A nanobody against Erysipelothrix glutaredoxin

The starting design is a nanobody, a single antibody domain with three binding loops, CDR1, CDR2 and CDR3. Its target is a glutaredoxin from Erysipelothrix, and at the outset it has no reliably predicted way of sitting on that protein. All structures and binding changes described here come from computation, and none is measured in the laboratory.

Target sequence: MTKIMMLTQDNCPKCMALKNYLELGLRNKYAEHIEVVKREDDPERFKSIALEHGIMATPVLIGGGEVLVDTNPSKVNAFFEKII

Starting binder sequence: QVQLVESGGGSVQAGGSLRLSCAASGSIDDYNPLGWFRQAPGKEREGVAALIRFLEITYYADSVKGRFTVSLDNAKNTVYLQMNSLKPEDTALYYCAAAESLGINQLLSPNFHYWGQGTQVTVSA

Computed backbone of the complex, before any changes:
Amino acid sequence: MTKIMMLTQDNCPKCMALKNYLELGLRNKYAEHIEVVKREDDPERFKSIALEHGIMATPVLIGGGEVLVDTNPSKVNAFFEKII
Amino acid sequence: QVQLVESGGGSVQAGGSLRLSCAASGSIDDYNPLGWFRQAPGKEREGVAALIRFLEITYYADSVKGRFTVSLDNAKNTVYLQMNSLKPEDTALYYCAAAESLGINQLLSPNFHYWGQGTQVTVSA
């Protein structure tokens, strides 16, 4: 199964917006493909992934050899459709 | 634009501790990452520590990892470098730096955009 990582953190309005879009807008269509990596839950793994992929802010989606930093609904749809 | 002024340098015996401060004059909000560098006589400036502010991630040169800690006090617009277990090899002029934008492979590179004047740290055997 193809896995997409979502890097996220608390006190992040864009992170909440992405979470809401994935859960409510897309009705969890891709939920089984998403591994959530939250800074507060697993800070060492979050750091390792952020440094490996050059991540300087959250949220991001990572998968298929690509990183999506602008997580608006249109780009999120295209990202998943290309990879999944 | 940000102006950076370091302080807290001095002389200390090996095994000692110092805390460097970097007071930022002006808005620091647009700068990520923040960093500390050092330059010993006859050597090139080298990265010591970086702070990726928005992620609250710190990154260190291998030579100081476990001994040095970088932090930021947003209320005071001040970046700190806590230096513990100091060695004679840590003797250098220490600089605070700020970047408008850098890639991950540049966190310890001297490609930062704004620099302080430096504060001297001398560690005797």

Residues are numbered consecutively along each chain, without an antibody numbering scheme. Each mutant is made from the working design, the best one so far, and is compared with it.

(1) Aspartate in place of the binder's Glu56, in CDR2, gives a predicted regression from the starting design. The substitution shortens the side chain by one carbon and keeps its negative charge. Neither version docks convincingly, so there are no dependable contacts to explain the difference. The starting sequence remains the working design.

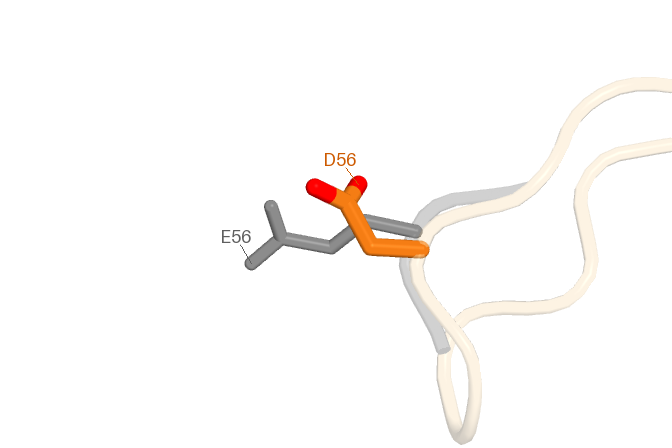
Aspartate in place of binder Glu56, with the old side chain in gray and the new in orange; target residues, blue in these close-ups, are too distant to appear here. Throughout, dashed lines are the polar contacts of just the one model drawn; a bond that most other predictions lack is treated as absent in the text.

(2) With serine in place of Glu56, the binder is predicted to bind the target more strongly. A defined complex now emerges, in which Ser56 forms a hydrogen bond to Arg39 on a target helix. An acid might seem the natural partner for arginine, yet neither glutamate nor aspartate yields a settled complex, which suggests that a small, neutral polar group fits better here. This mutant becomes the working design.

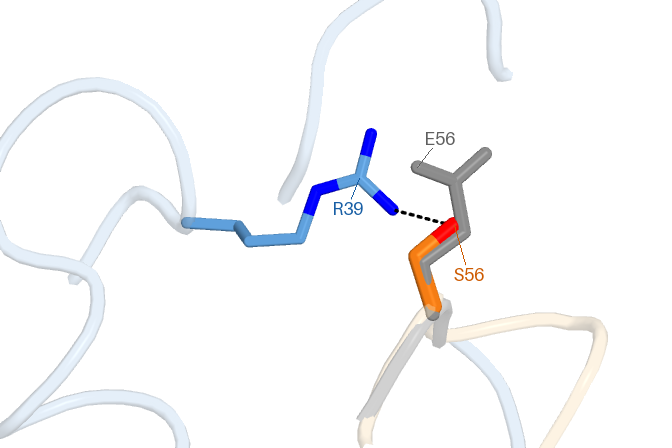
Serine in place of binder Glu56, shown with target Arg39.

(3) The calculations indicate that methionine in place of Leu55, also in CDR2, disfavors complex formation. The leucine lies against the target's helical Phe46 and its loop residues Ile55, Met56 and Ala57, while its backbone hydrogen bonds to target Arg39. With methionine, the binder's placement becomes uncertain. Both side chains are hydrophobic, so the longer, unbranched shape is the likelier cause. Leu55 stays.

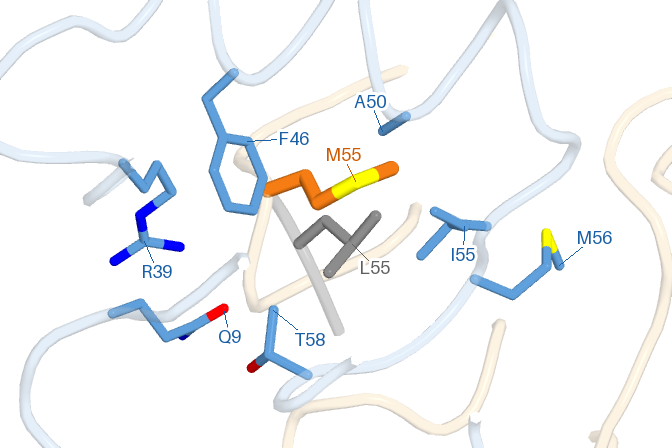
Methionine in place of binder Leu55, with target residues including Arg39, Phe46, Ile55 and Met56.

(4) The predicted effect of threonine in place of the binder's Ile57 is strongly negative. This CDR2 isoleucine rests on Phe46 and Lys47 of a target helix, where an aromatic ring and the carbon chain of a lysine can offer nonpolar surface. Threonine is also branched at the beta carbon, but it is smaller and carries a hydroxyl. It probably covers that surface poorly, and the mutant finds no dependable position on the target.

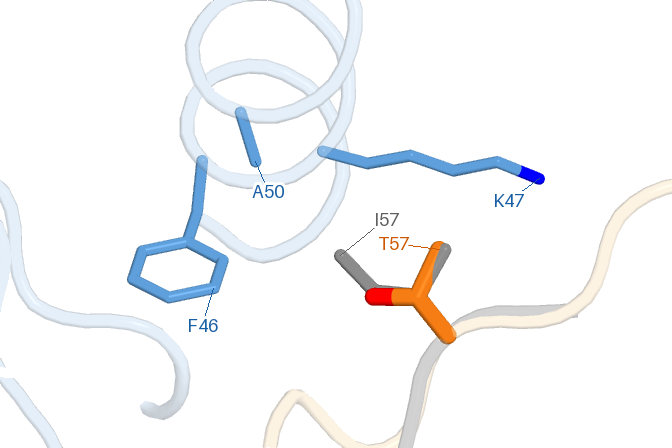
Threonine in place of binder Ile57, overlaid on the working design's pose with target Phe46, Lys47 and Ala50.

(5) Predicted affinity with phenylalanine in place of Ile57 decreases sharply relative to the working design. The isoleucine's contacts with target Phe46 and Lys47 again give way to an uncertain arrangement. Since a larger hydrophobic residue fares badly, as does a smaller polar one, the site appears to select for size and shape as well as nonpolar character. Ile57 is retained.

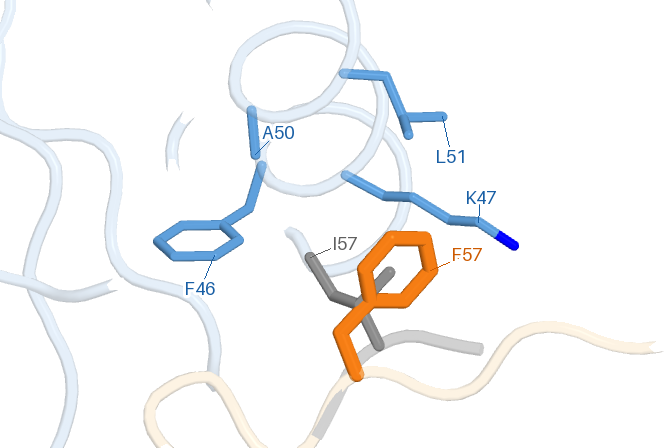
Phenylalanine in place of binder Ile57, beside target Phe46, Lys47, Ala50 and Leu51.

(6) Tryptophan in place of Ile104, in the binder's CDR3, gives a computed step down from the working design. The isoleucine touches target Leu51 and Gly54, where a helix gives way to a loop. The mutant cannot be placed with confidence, perhaps because the broad, rigid indole ring is hard to accommodate so near the target's backbone. The substitution is dropped.

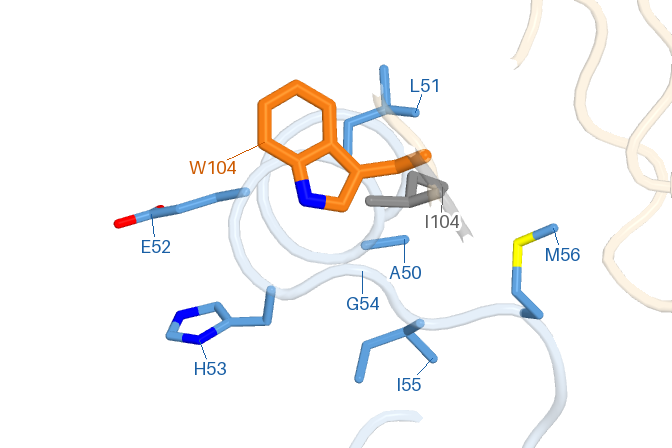
Tryptophan in place of binder Ile104, with target residues Ala50 through Met56.

(7) With isoleucine in place of Leu55, the binder is expected to bind about as well as before. The backbone hydrogen bond to target Arg39 survives, as does packing against target Phe46, Met56 and Ala57, while a contact with target Ile55 is exchanged for one with Thr58. The two isomers have the same volume and seem to fill the site comparably. With no gain, the working design keeps leucine.

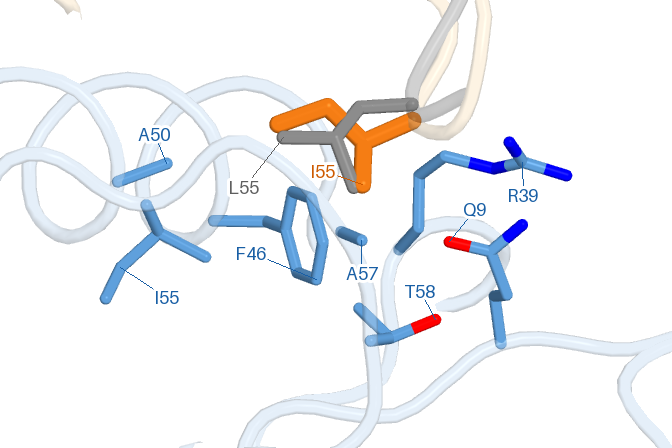
Isoleucine in place of binder Leu55, with target residues including Arg39, Phe46, Ala57 and Thr58.

(8) Valine in place of Leu55, according to the calculations, makes complex formation less favorable. Valine is branched like the tolerated isoleucine but has one carbon fewer, and the mutant lacks a well-defined docking geometry. The shorter side chain may be unable to reach both target Phe46 and the loop around target Met56, as leucine does. Leu55 again stays.

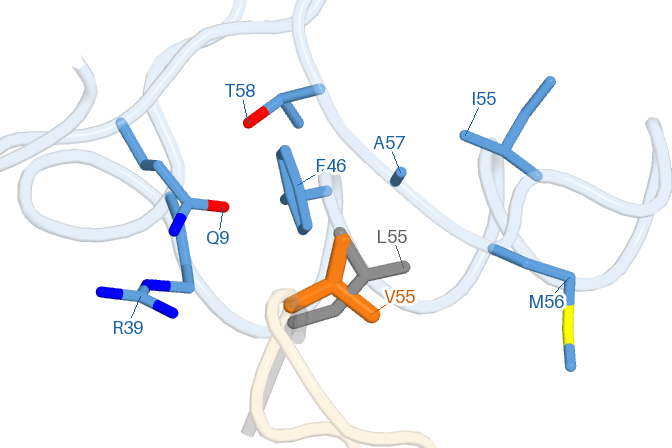
Valine in place of binder Leu55, with target residues including Arg39, Phe46, Met56 and Ala57.

(9) The computed effect of glutamine in place of the binder's Ile52 is markedly negative. This CDR2 isoleucine packs against Met56 of the target loop, pairing two nonpolar side chains. Glutamine brings a polar amide and gives up the compact branched shape. Either change could spoil the fit, and no reliable complex is obtained. The isoleucine is kept.

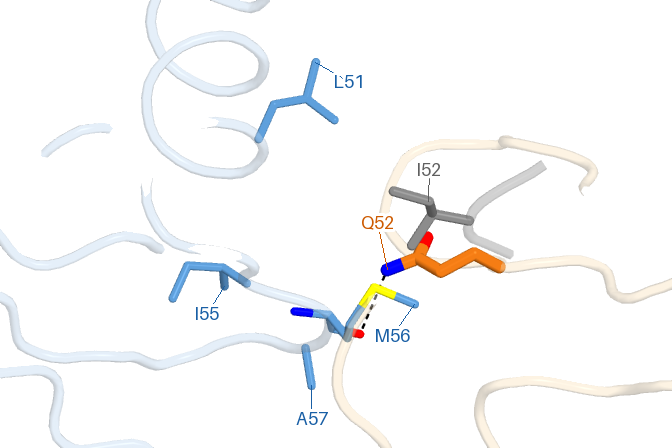
Glutamine in place of binder Ile52, near target Leu51, Ile55, Met56 and Ala57.

(10) Modelled affinity with tyrosine in place of Ile104 falls far below that of the working design. Whereas isoleucine lies against target Leu51 and Gly54, the tyrosine mutant has no settled orientation. Two aromatic residues have now lost ground here, which suggests that rigid rings are unwelcome. Size alone cannot be the explanation, since the smaller ring fares worse. Neither is carried forward.

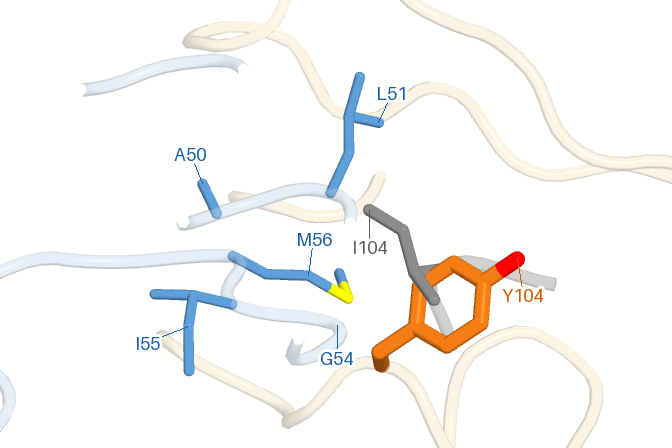
Tyrosine in place of binder Ile104, with target Ala50, Leu51, Gly54, Ile55 and Met56.

(11) Threonine in place of Tyr59, in the binder's CDR2, is a predicted setback against the working design. The tyrosine packs on the target's helical Leu51, and without it the binding arrangement is in doubt. Threonine retains a hydroxyl but has neither the reach nor the flat face of the ring, so it probably cannot cover the leucine. Tyr59 remains.

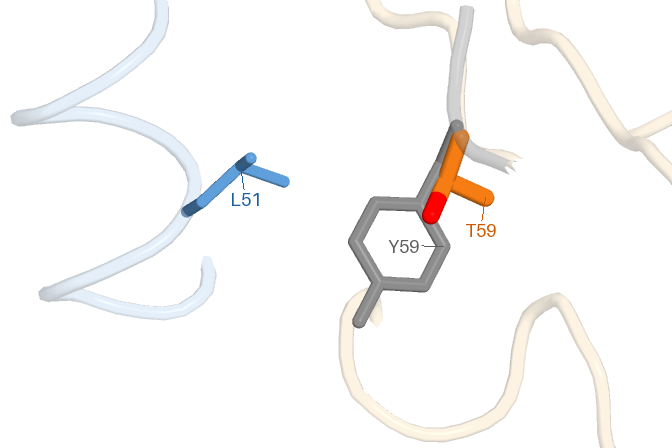
Threonine in place of binder Tyr59, overlaid on the working design's pose with target Leu51.

(12) With valine in place of Phe54, in CDR2, the binder is predicted to bind much more strongly. Either residue makes a hydrogen bond through its backbone to target Gln9 and packs on target Ala57, both in loops. The contacts therefore do not account for the gain. One possibility is that the compact valine lets CDR2 settle more easily against the target. Val54 joins Ser56 in the working design.

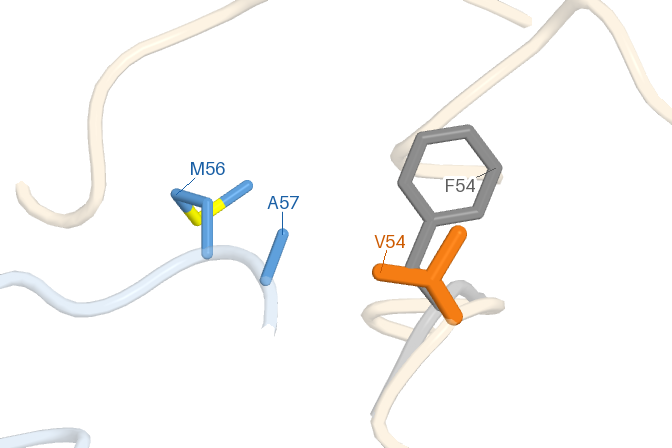
Valine in place of binder Phe54, beside target Met56 and Ala57.

(13) The calculations indicate that leucine in place of Ile52 strongly disfavors the complex. The isoleucine's packing on target Met56 gives way to an uncertain placement, although volume and hydrophobicity are essentially unchanged. Leucine and glutamine both lack a branch at the beta carbon, which may be needed to meet the methionine or to hold CDR2 in shape. Ile52 stays. A swap between isomers, tolerated at binder position 55, is thus not automatically safe elsewhere.

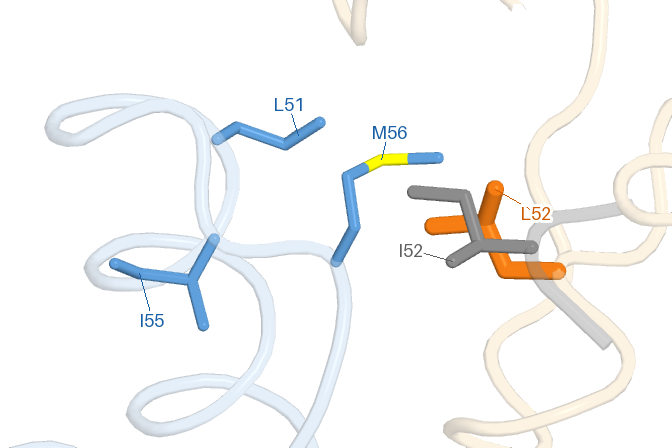
Leucine in place of binder Ile52, with target Leu51, Ile55 and Met56.

(14) The expected effect of methionine in place of Pro33, in the binder's CDR1, is negative. Both residues pack against target Met56, so the contacts offer no explanation. Proline restricts the backbone, and a flexible replacement may leave the loop less well organized. The working design keeps Pro33.

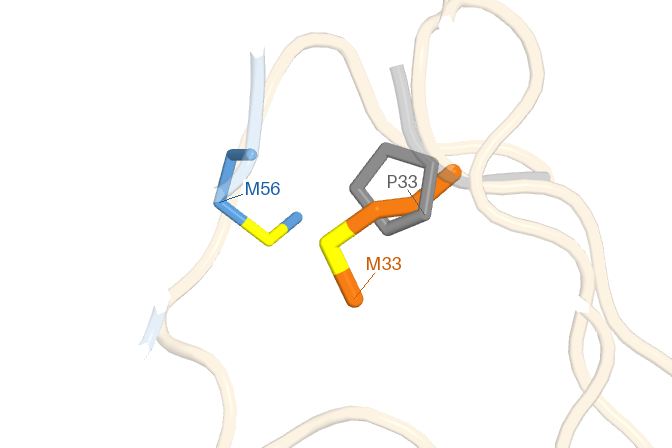
Methionine in place of binder Pro33, next to target Met56.

(15) Predicted affinity with alanine in place of Leu55 decreases steeply. A single methyl group is unlikely to span target Phe46, Ile55, Met56 and Ala57 as leucine does, and the mutant does not dock reliably. Taken together, the substitutions here suggest a need for a branched side chain of four carbons: alanine and valine are too small, and methionine is differently shaped. Leucine is retained.

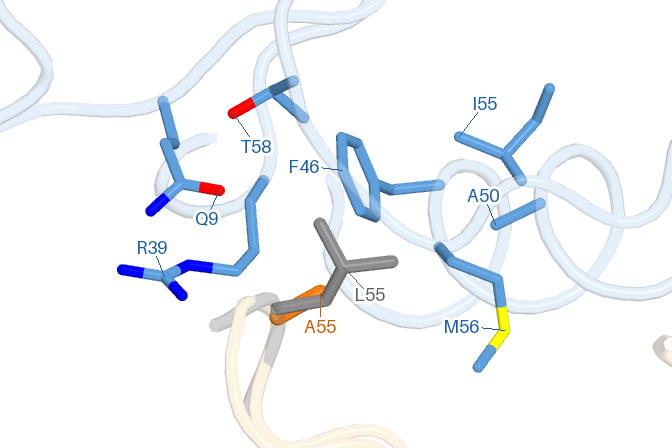
Alanine in place of binder Leu55, with target residues including Arg39, Phe46, Ile55 and Met56.

(16) Lysine in place of Ile104 gives a predicted improvement on the working design. In the current complex, the isoleucine touches target Leu51, Gly54 and Met56. Lysine keeps the Gly54 contact and gives up the other two, but it packs on target Glu52 and hydrogen bonds to that residue's backbone. Binder Pro33 also loses its contact with target Met56. A slender, flexible chain with an amino tip can plausibly reach the backbone at this helix end in a way that isoleucine and the aromatic residues cannot. Lys104 is carried forward.

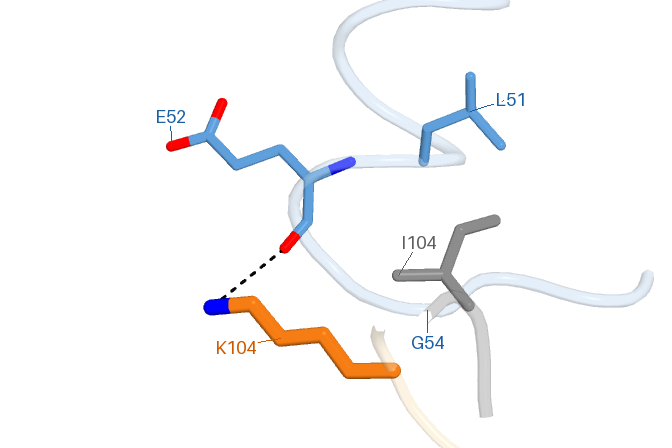
Lysine in place of binder Ile104, with the earlier binder overlaid on the new pose and target Leu51, Glu52 and Gly54 shown.

(17) With phenylalanine in place of Val54, restoring the original residue, the binder is predicted to bind far more weakly. Valine's backbone hydrogen bond to target Gln9 and its packing on Ala57 give way to an ill-defined complex. The computed preference for the smaller residue thus holds with either isoleucine or lysine at binder position 104, although its structural cause remains uncertain. Val54 stays.

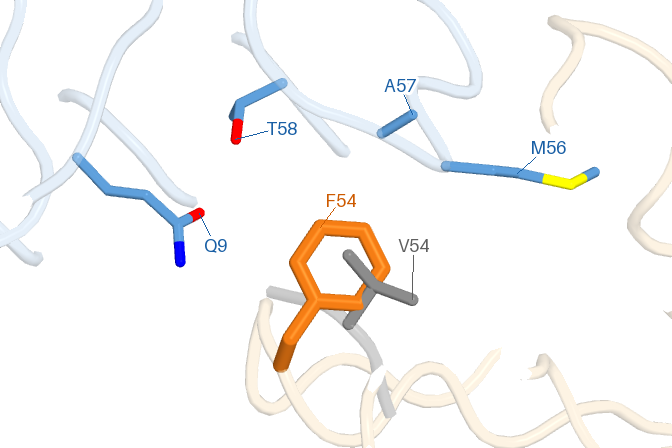
Phenylalanine in place of binder Val54, with target Gln9, Met56, Ala57 and Thr58.

(18) Serine in place of Gly103, in CDR3, is calculated to disfavor complex formation. Both residues only graze target Met56, but in the mutant the neighboring Lys104 loses its hydrogen bond to the backbone of target Glu52. Glycine permits backbone angles that other residues resist, and it may thereby help to aim the lysine. Gly103 is kept.

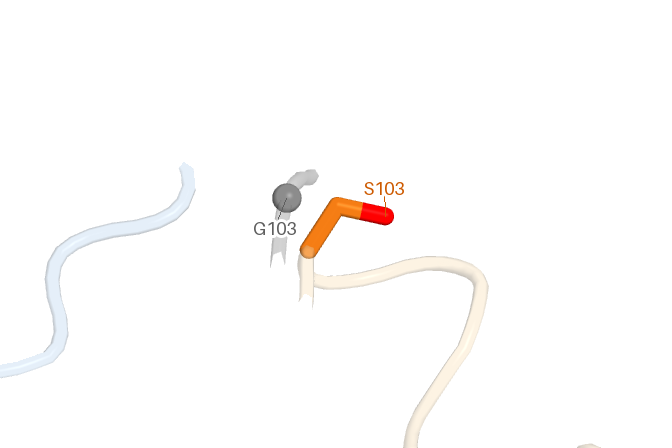
Serine in place of binder Gly103, with no target residue near enough to be drawn.

The best design overall is mutant 16, which carries valine in place of Phe54, serine in place of Glu56 and lysine in place of Ile104. It is predicted to bind far better than the starting design, and its modelled interface is moderately confident.

Final binder sequence: QVQLVESGGGSVQAGGSLRLSCAASGSIDDYNPLGWFRQAPGKEREGVAALIRVLSITYYADSVKGRFTVSLDNAKNTVYLQMNSLKPEDTALYYCAAAESLGKNQLLSPNFHYWGQGTQVTVSA

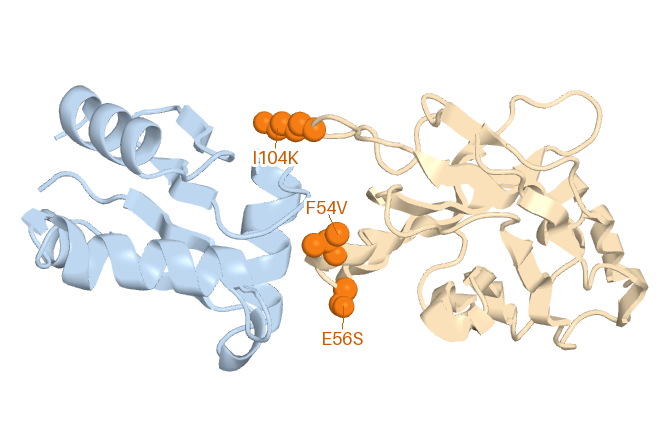
The whole final complex, with the target in pale blue, the binder in pale orange and the side chains that differ from the start as orange spheres.

On this target, the predictions favor an interface carried mainly by CDR2, with closely fitted nonpolar side chains. Leucine or isoleucine at binder position 55 bridges target Phe46 and the loop around Met56. Binder Ile52 meets target Met56, binder Ile57 covers target Phe46 and Lys47, and the ring of binder Tyr59 lies on target Leu51. Binder position 54 does best with the compact valine against target Ala57. Position 56 prefers a small, neutral serine, although its early hydrogen bond to target Arg39 is not seen in the final complex.

Hydrogen bonds involving backbone atoms complete the modelled interface. The backbones of binder Val54, Leu55 and Thr58 bond to target Gln9, Arg39 and Lys47, respectively, while binder Asn32 and Lys104 bond to the backbones of target Met56 and Glu52. Position 104 is best served by the long, flexible lysine, with glycine beside it at 103.

In the binder, the predictions argue against acids at 56, phenylalanine at 54, aromatic rings at 104, smaller or unbranched residues at 55, and the replacements tried for Pro33, Ile52, Ile57, Tyr59 and Gly103. Added hydrophobic bulk brings no predicted gain at any position tested, and shape appears to matter more to this surface than size.